Mutations in a minibinder designed against a phage tail assembly protein

The starting design was a helical minibinder of 65 residues that rested its first and third helices against a largely helical patch of a phage tail assembly protein from Candidatus Hydrogenedentes. All structures and binding effects described here were predicted by computation, and none was measured.

Target sequence: MEQENHAAAAARADSGDRKTFTLDRPYRLATGVMLEQVTVRRAKVRDMKIAQARGNGTAEMELAMISICSDPPITPEDLDEMDFKDYLAIQGFFR

Starting binder sequence: SRRSREYRRFERAGDAGAPEEELAELIRAAARSGELKPKERAFLKFVAKYHPGEESRELQRELDQ

The predicted pose of the binder on its target:
Amino acid sequence: MEQENHAAAAARADSGDRKTFTLDRPYRLATGVMLEQVTVRRAKVRDMKIAQARGNGTAEMELAMISICSDPPITPEDLDEMDFKDYLAIQGFFR
Amino acid sequence: SRRSREYRRFERAGDAGAPEEELAELIRAAARSGELKPKERAFLKFVAKYHPGEESRELQRELDQ
Repeated sequence: MEQENHAAAAARADSGDRKTFTLDRPYRLATGVMLEQVTVRRAKVRDMKIAQARGNGTAEMELAMISICSDPPITPEDLDEMDFKDYLAIQGFFR
Repeated sequence: SRRSREYRRFERAGDAGAPEEELAELIRAAARSGELKPKERAFLKFVAKYHPGEESRELQRELDQ
């Protein structure tokens, strides 16, 4: 039953690799759009390589990592405006 | 620019989607090699920070040597 096992594993992997957070404090992005939910996926090494290239220091690299892994993408600048408790919840997904 | 041998092993495995356990072993090998350049060490510390579980702190500690 190899095909059945692969399908079940892929479904669980997708489900386990993503999470949607409903913000306690929704806010407006630079575009004017109201951000109420954030969906993130697990970071891959390639994502972290890109984040390192975009950040000058640990804090900026982390914002870049979350920006890359959010769907739809949220800019690092917009992430800077997020309520800190909401940010900590999202940050915890990556640990 | 020239990259350390053990760092290149980590990069190839990461690009290939290696499982977390394999990546941790490669980070340890790189940390113990004595060959890591400062930028390579910084990147591996960044990766190690988000490694799951208690091993995250162990990897970061090894990279501080």

Helix 3 supplied three aromatic side chains. Binder F43 lay against target V45, M48, K49 and Q52, and binder F46 against target M48, A51, M61 and M65. Binder Y50 met target M48, E62, M65 and F94 and formed a hydrogen bond with E62. Binder K49 made a salt bridge with the same glutamate but sat near the positive charge of target R95. On helix 1, binder F10 covered target V45, and binder D15 formed a salt bridge with target K49. This design was the initial running best. Mutations always refer to the binder.

G14A/K49F/H51F was predicted to be detrimental to binding, relative to the running best. A14 made fuller contact with target V45, and F51, in a loop, grazed target R95. F49 gained a backbone hydrogen bond to R95 but gave up the salt bridge with target E62, a loss the new contacts may not have offset.

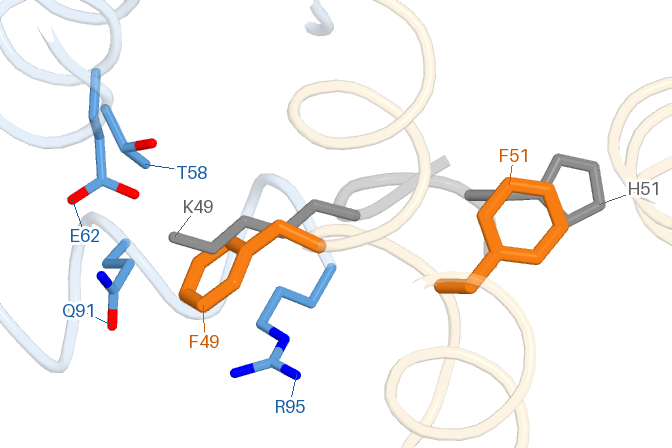
K49F and H51F near target T58, E62, Q91 and R95, with old side chains in gray, new ones in orange and target residues in blue. Here and below, any dashes link polar atoms that lie close in one sampled model; the text goes by what most predictions agree on, which may be fewer bonds.

In the calculations, Y7F/E11A appeared to compromise binding severely. On helix 1, Y7 had made no stable target contact, and E11 had only brushed target K49. The candidate could not be placed reliably on the target, and these sparse contacts did not explain so large an effect.

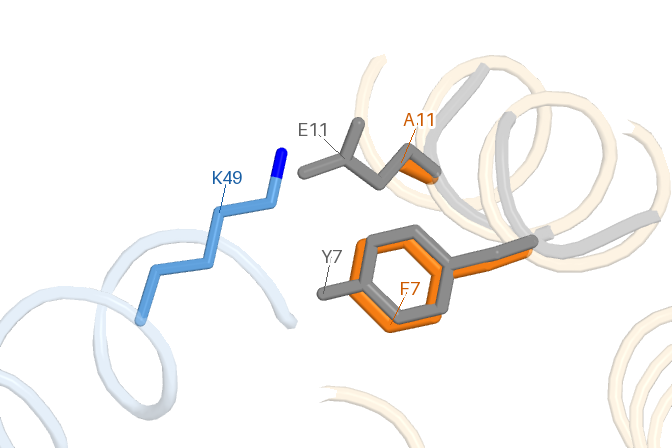
Y7F and E11A, shown with target K49.

G14A/K49F/Q60R in the binder weakened predicted binding and left the bound arrangement uncertain. The lysine that paired with target E62 was again removed, while Q60 on helix 4 had no regular partner. G14A and K49F had now lost ground together twice, without being tested apart.

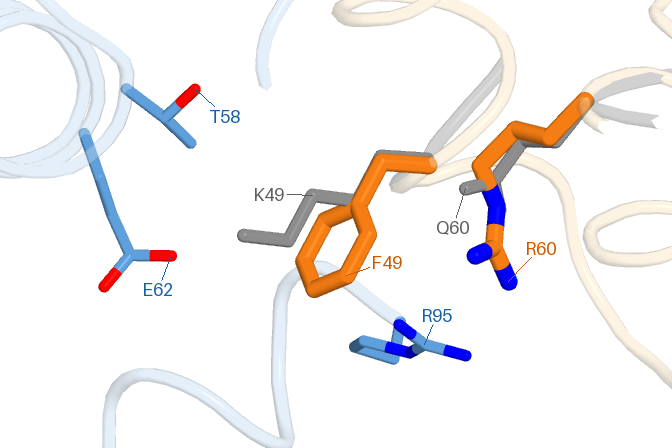
K49F and Q60R, shown with target T58, E62 and R95.

Computed binding after V47I/Y50I was sharply reduced. V47 had been at the fringe of target M48, whereas Y50 had spanned target M48, E62, M65 and F94. No dependable complex emerged. Isoleucine, shorter and branched near the backbone, plausibly could not cover the surface reached by the ring.

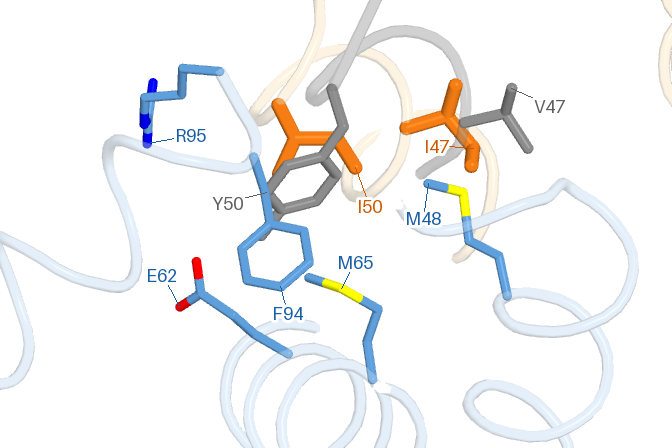
V47I and Y50I near target M48, E62, M65, F94 and R95.

As for F10A/E11Q/F46W, the candidate was expected to bind much more loosely, and its position on the target was unresolved. F10A removed the ring over target V45, and E11Q removed a negative charge near target K49. F46W may have crowded the space among target M48, A51, M61 and M65, although the three effects could not be separated.

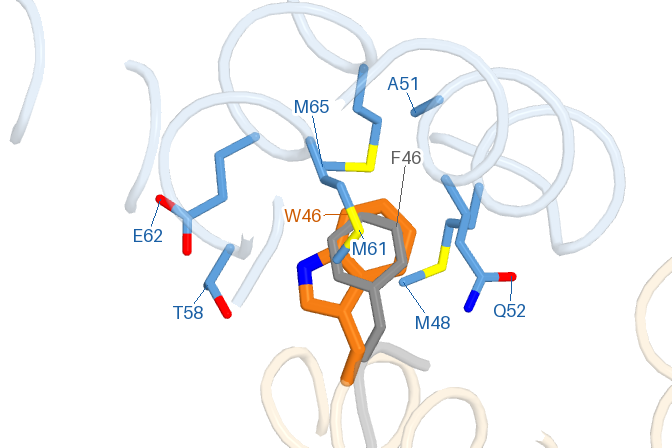
F46W among target M48, A51, M61, M65 and their neighbours.

For the E11F/D15E variant, modelled binding deteriorated greatly. E11F placed a hydrophobic ring near target K49, and D15E lengthened the side chain that paired with that lysine. Salt bridges depend on geometry as well as charge, so this one may have been disturbed, but no trustworthy structure was available to show it.

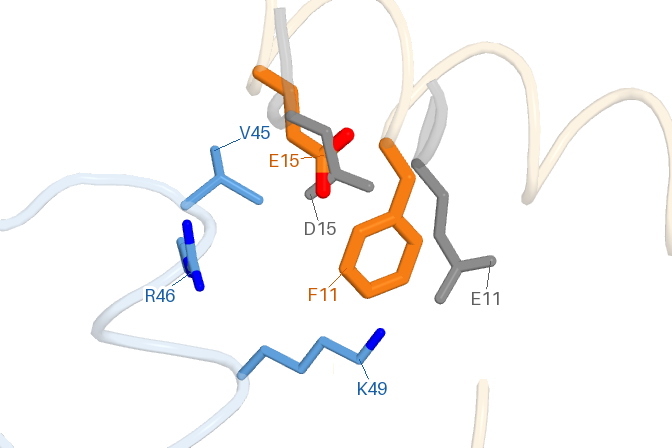
E11F and D15E near target V45, R46 and K49.

F10M/K39S was likely, by prediction, to be detrimental to binding. M10 did not hold the contact that F10 had made with target V45, while position 39 on helix 3 only skimmed target Q52 as either lysine or serine. The lost hydrophobic contact was thus the more visible explanation.

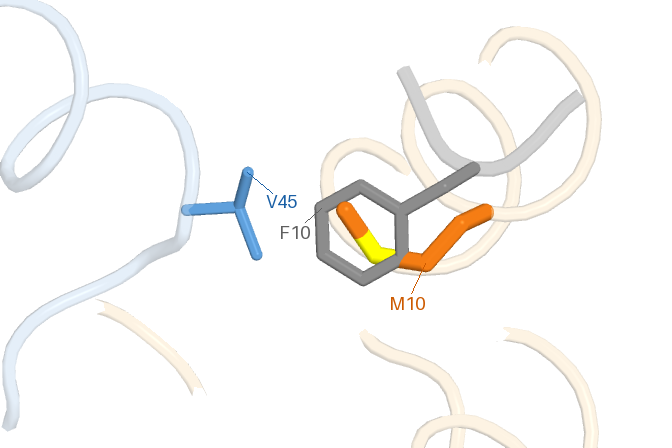
F10M beside target V45.

According to the predictions, K39H/Y50M compromised binding heavily, and no clear binding mode was found. K39 had made only marginal contact with target Q52. Methionine kept position 50 hydrophobic but lacked both the flat ring and the hydroxyl, suggesting that hydrophobicity alone was insufficient there.

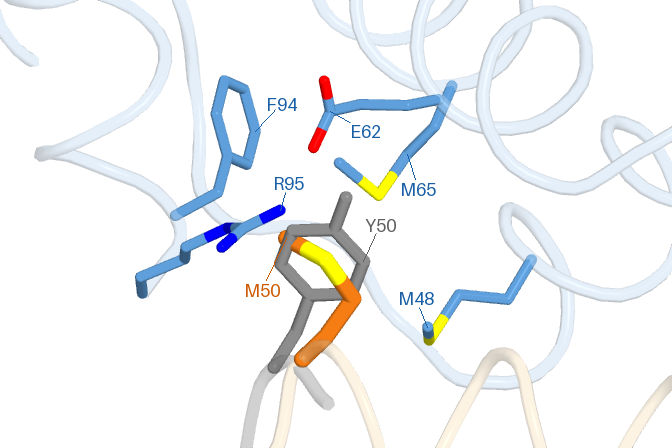
Y50M near target M48, E62, M65, F94 and R95.

G14V/K39P, in helices 1 and 3, greatly weakened computed binding. The original residues had lightly touched target V45 and Q52, respectively. Proline lacks a backbone amide hydrogen and valine is a modest helix former, so altered helix geometry was a possible cause, though the complex was too uncertain to tell.

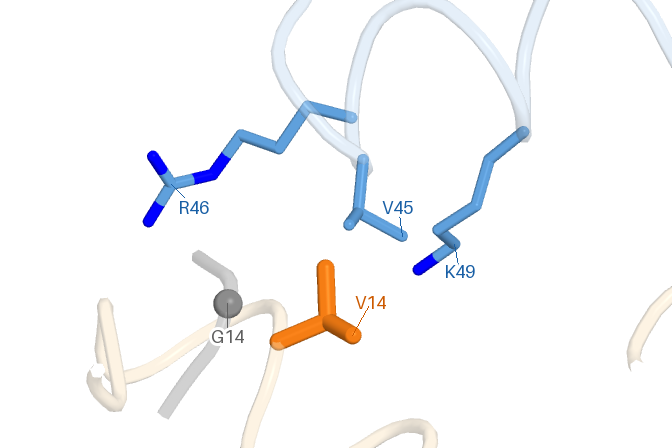
G14V near target V45, R46 and K49.

Predicted binding after Y7F/K49L was improved, and this candidate replaced the starting design as the running best. Position 7 still had no lasting target contact. L49 lay lightly against target T58 and R95, shedding both the salt bridge with target E62 and the like charge beside R95. Binder Y50 gained contact with R95, while binder F46 lost target M65. Relief of charge repulsion may have helped. The K49F candidates had also removed that charge, however, so leucine's smaller size or the accompanying mutations presumably mattered too.

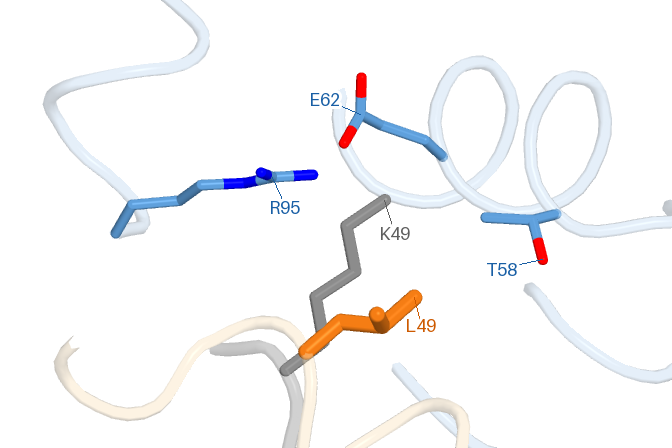
K49L near target T58, E62 and R95.

With F43L/Y50W, the binder was expected to bind about as well as the running best, which was retained. L43 kept target M48, K49 and Q52 but no longer reached V45. W50 lost target M48 and the hydrogen bond to E62, yet lay against E62, M65, F94 and R95 and added Q91. A broad ring at position 50 therefore seemed more important than that hydrogen bond.

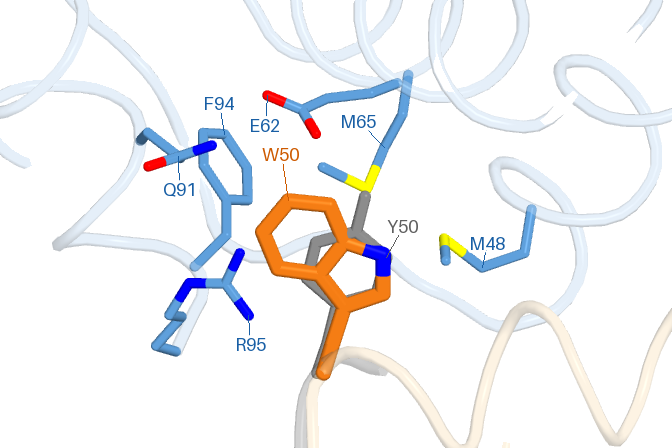
Y50W near target M48, E62, M65, Q91, F94 and R95.

For the R12E/F43Y variant, predicted binding improved greatly, making it the running best. Y43 kept target M48 and Q52 and exchanged V45 and K49 for M61. Binder K39 now lay against target M61 and formed hydrogen bonds with the backbone of target Q52 and G55, while binder F10 left target V45. The closer engagement of K39 may have underlain the gain. Position 12 made no consistent contact before or after, but its charge reversal could have acted indirectly, so neither mutation could be credited alone.

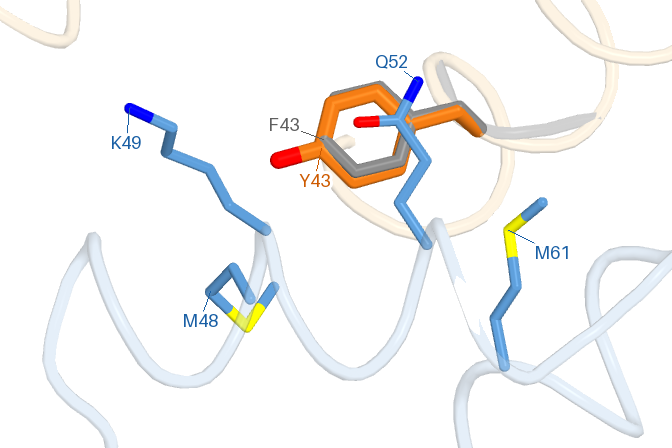
F43Y near target M48, K49, Q52 and M61, with the old binder superimposed on the new pose.

F7Y/K45D/F46Y was predicted to be strongly detrimental relative to the running best, and gave no reliable complex. F7 had grazed target Q52, and K45 had rested on target T58. F46 had been surrounded by target M48, A51, T58, M61, E62 and M65. A hydroxyl may have been costly in that largely nonpolar site, and aspartate at position 45 may have destabilized helix 3.

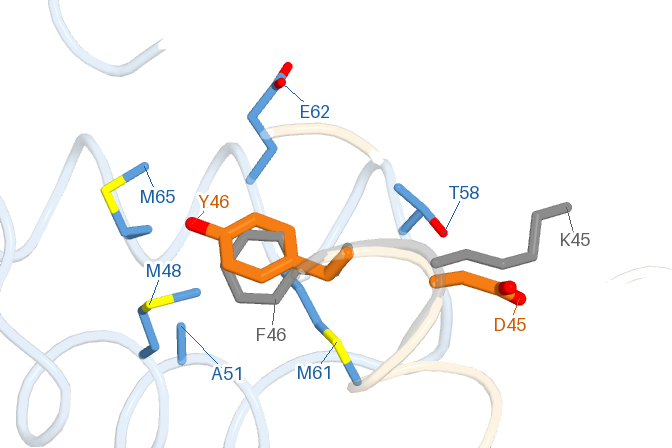
K45D and F46Y near target M48, A51, T58, M61, E62 and M65.

In the modelling, K45I/L49Q/Y50H appeared to compromise binding severely, leaving the binder's placement in doubt. Three interface residues changed together: K45 on target T58, L49 on target T58 and R95, and Y50 across target M48, E62, M65, F94 and R95. Glutamine and the smaller histidine ring probably made this face too polar to pack well.

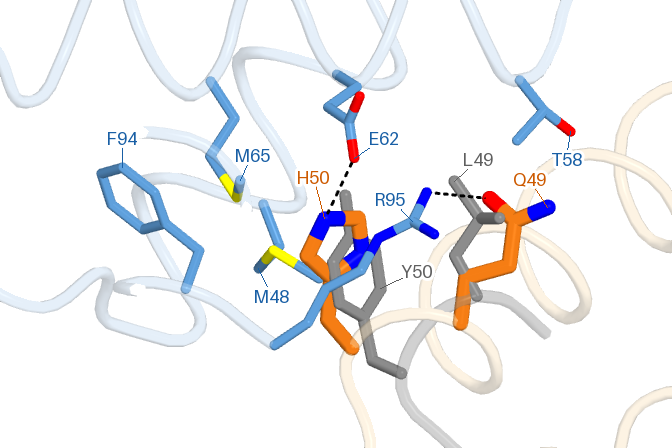
L49Q and Y50H near target M48, T58, E62, M65, F94 and R95.

Y43F/L49F, both in helix 3, greatly weakened predicted binding. The binder shifted, with F43 touching target K49 in place of M61, and F49 keeping target R95 but losing T58. Binder V47 gained target M48, but binder K39 lost both backbone hydrogen bonds and its contact with M61. Either the missing hydroxyl or the bulkier residue at position 49 could have caused the shift.

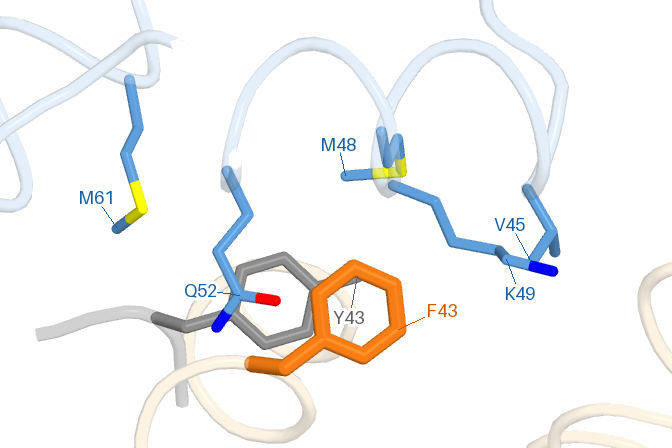
Y43F near target V45, M48, K49, Q52 and M61.

Computed binding after G14L/Y43F/H51F was improved, and the candidate became the running best. L14 settled against target V45, which glycine had scarcely reached, while F51 found no stable partner. F43 retained the tyrosine's contacts with target M48, Q52 and M61. The hydroxyl thus seemed dispensable here, pointing to L49F as the likelier problem in the preceding candidate. The new leucine contact was a plausible source of the gain, though it was not tested alone.

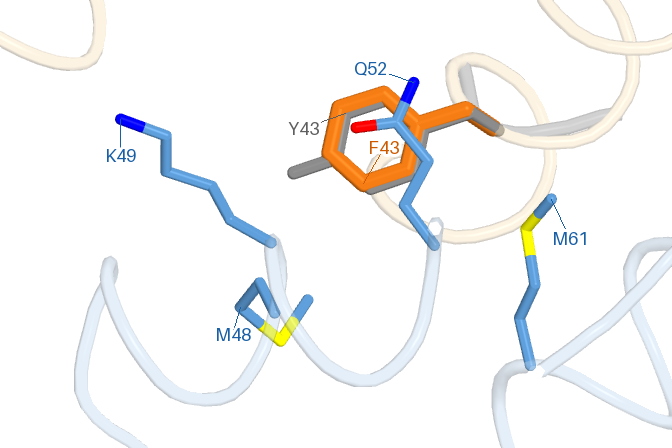
Y43F near target M48, K49, Q52 and M61.

This candidate was the best design overall. It carried Y7F/R12E/G14L/K49L/H51F, with position 43 back at phenylalanine, and was predicted to bind far better than the starting design through a confidently modelled interface.

Final binder sequence: SRRSREFRRFEEALDAGAPEEELAELIRAAARSGELKPKERAFLKFVALYFPGEESRELQRELDQ

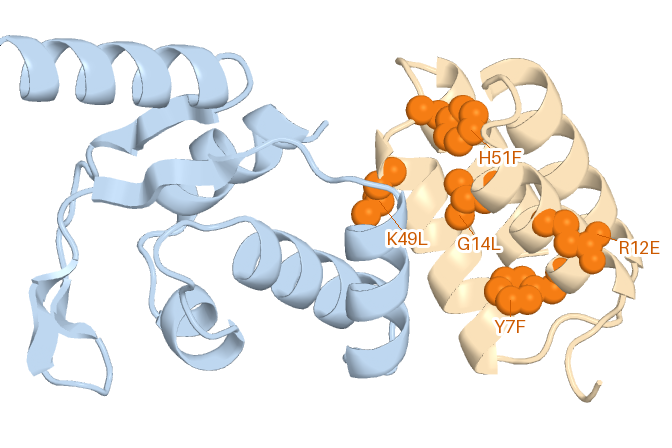
The final complex, with the target in pale blue, the binder in pale orange and side chains that differ from the start as orange spheres.

Overall, the predictions favored a binder whose third helix presented aromatic rings to the target's methionine patch of M48, M61 and M65. Phenylalanine occupied the central binder position 46, phenylalanine or tyrosine suited position 43, and tyrosine suited position 50, with leucine at 43 and tryptophan at 50 tolerated as a pair. Leucine was favored at binder position 49, against target T58, E62 and R95. Along the same helix, binder K39 engaged the backbone of target Q52 and lay on M61, the small binder A42 met target G57 and made a backbone hydrogen bond to T58, and binder K45 also rested on T58. On helix 1, the favored design had leucine at position 14 over target V45 and aspartate at position 15 paired with target K49.

The predictions disfavored candidates with isoleucine, methionine or histidine at binder position 50, tryptophan or tyrosine at 46, or phenylalanine or glutamine at 49, as well as those replacing binder F10, E11, D15, K39 or K45. Each of these changes came with other mutations, so the individual preferences remained inferences.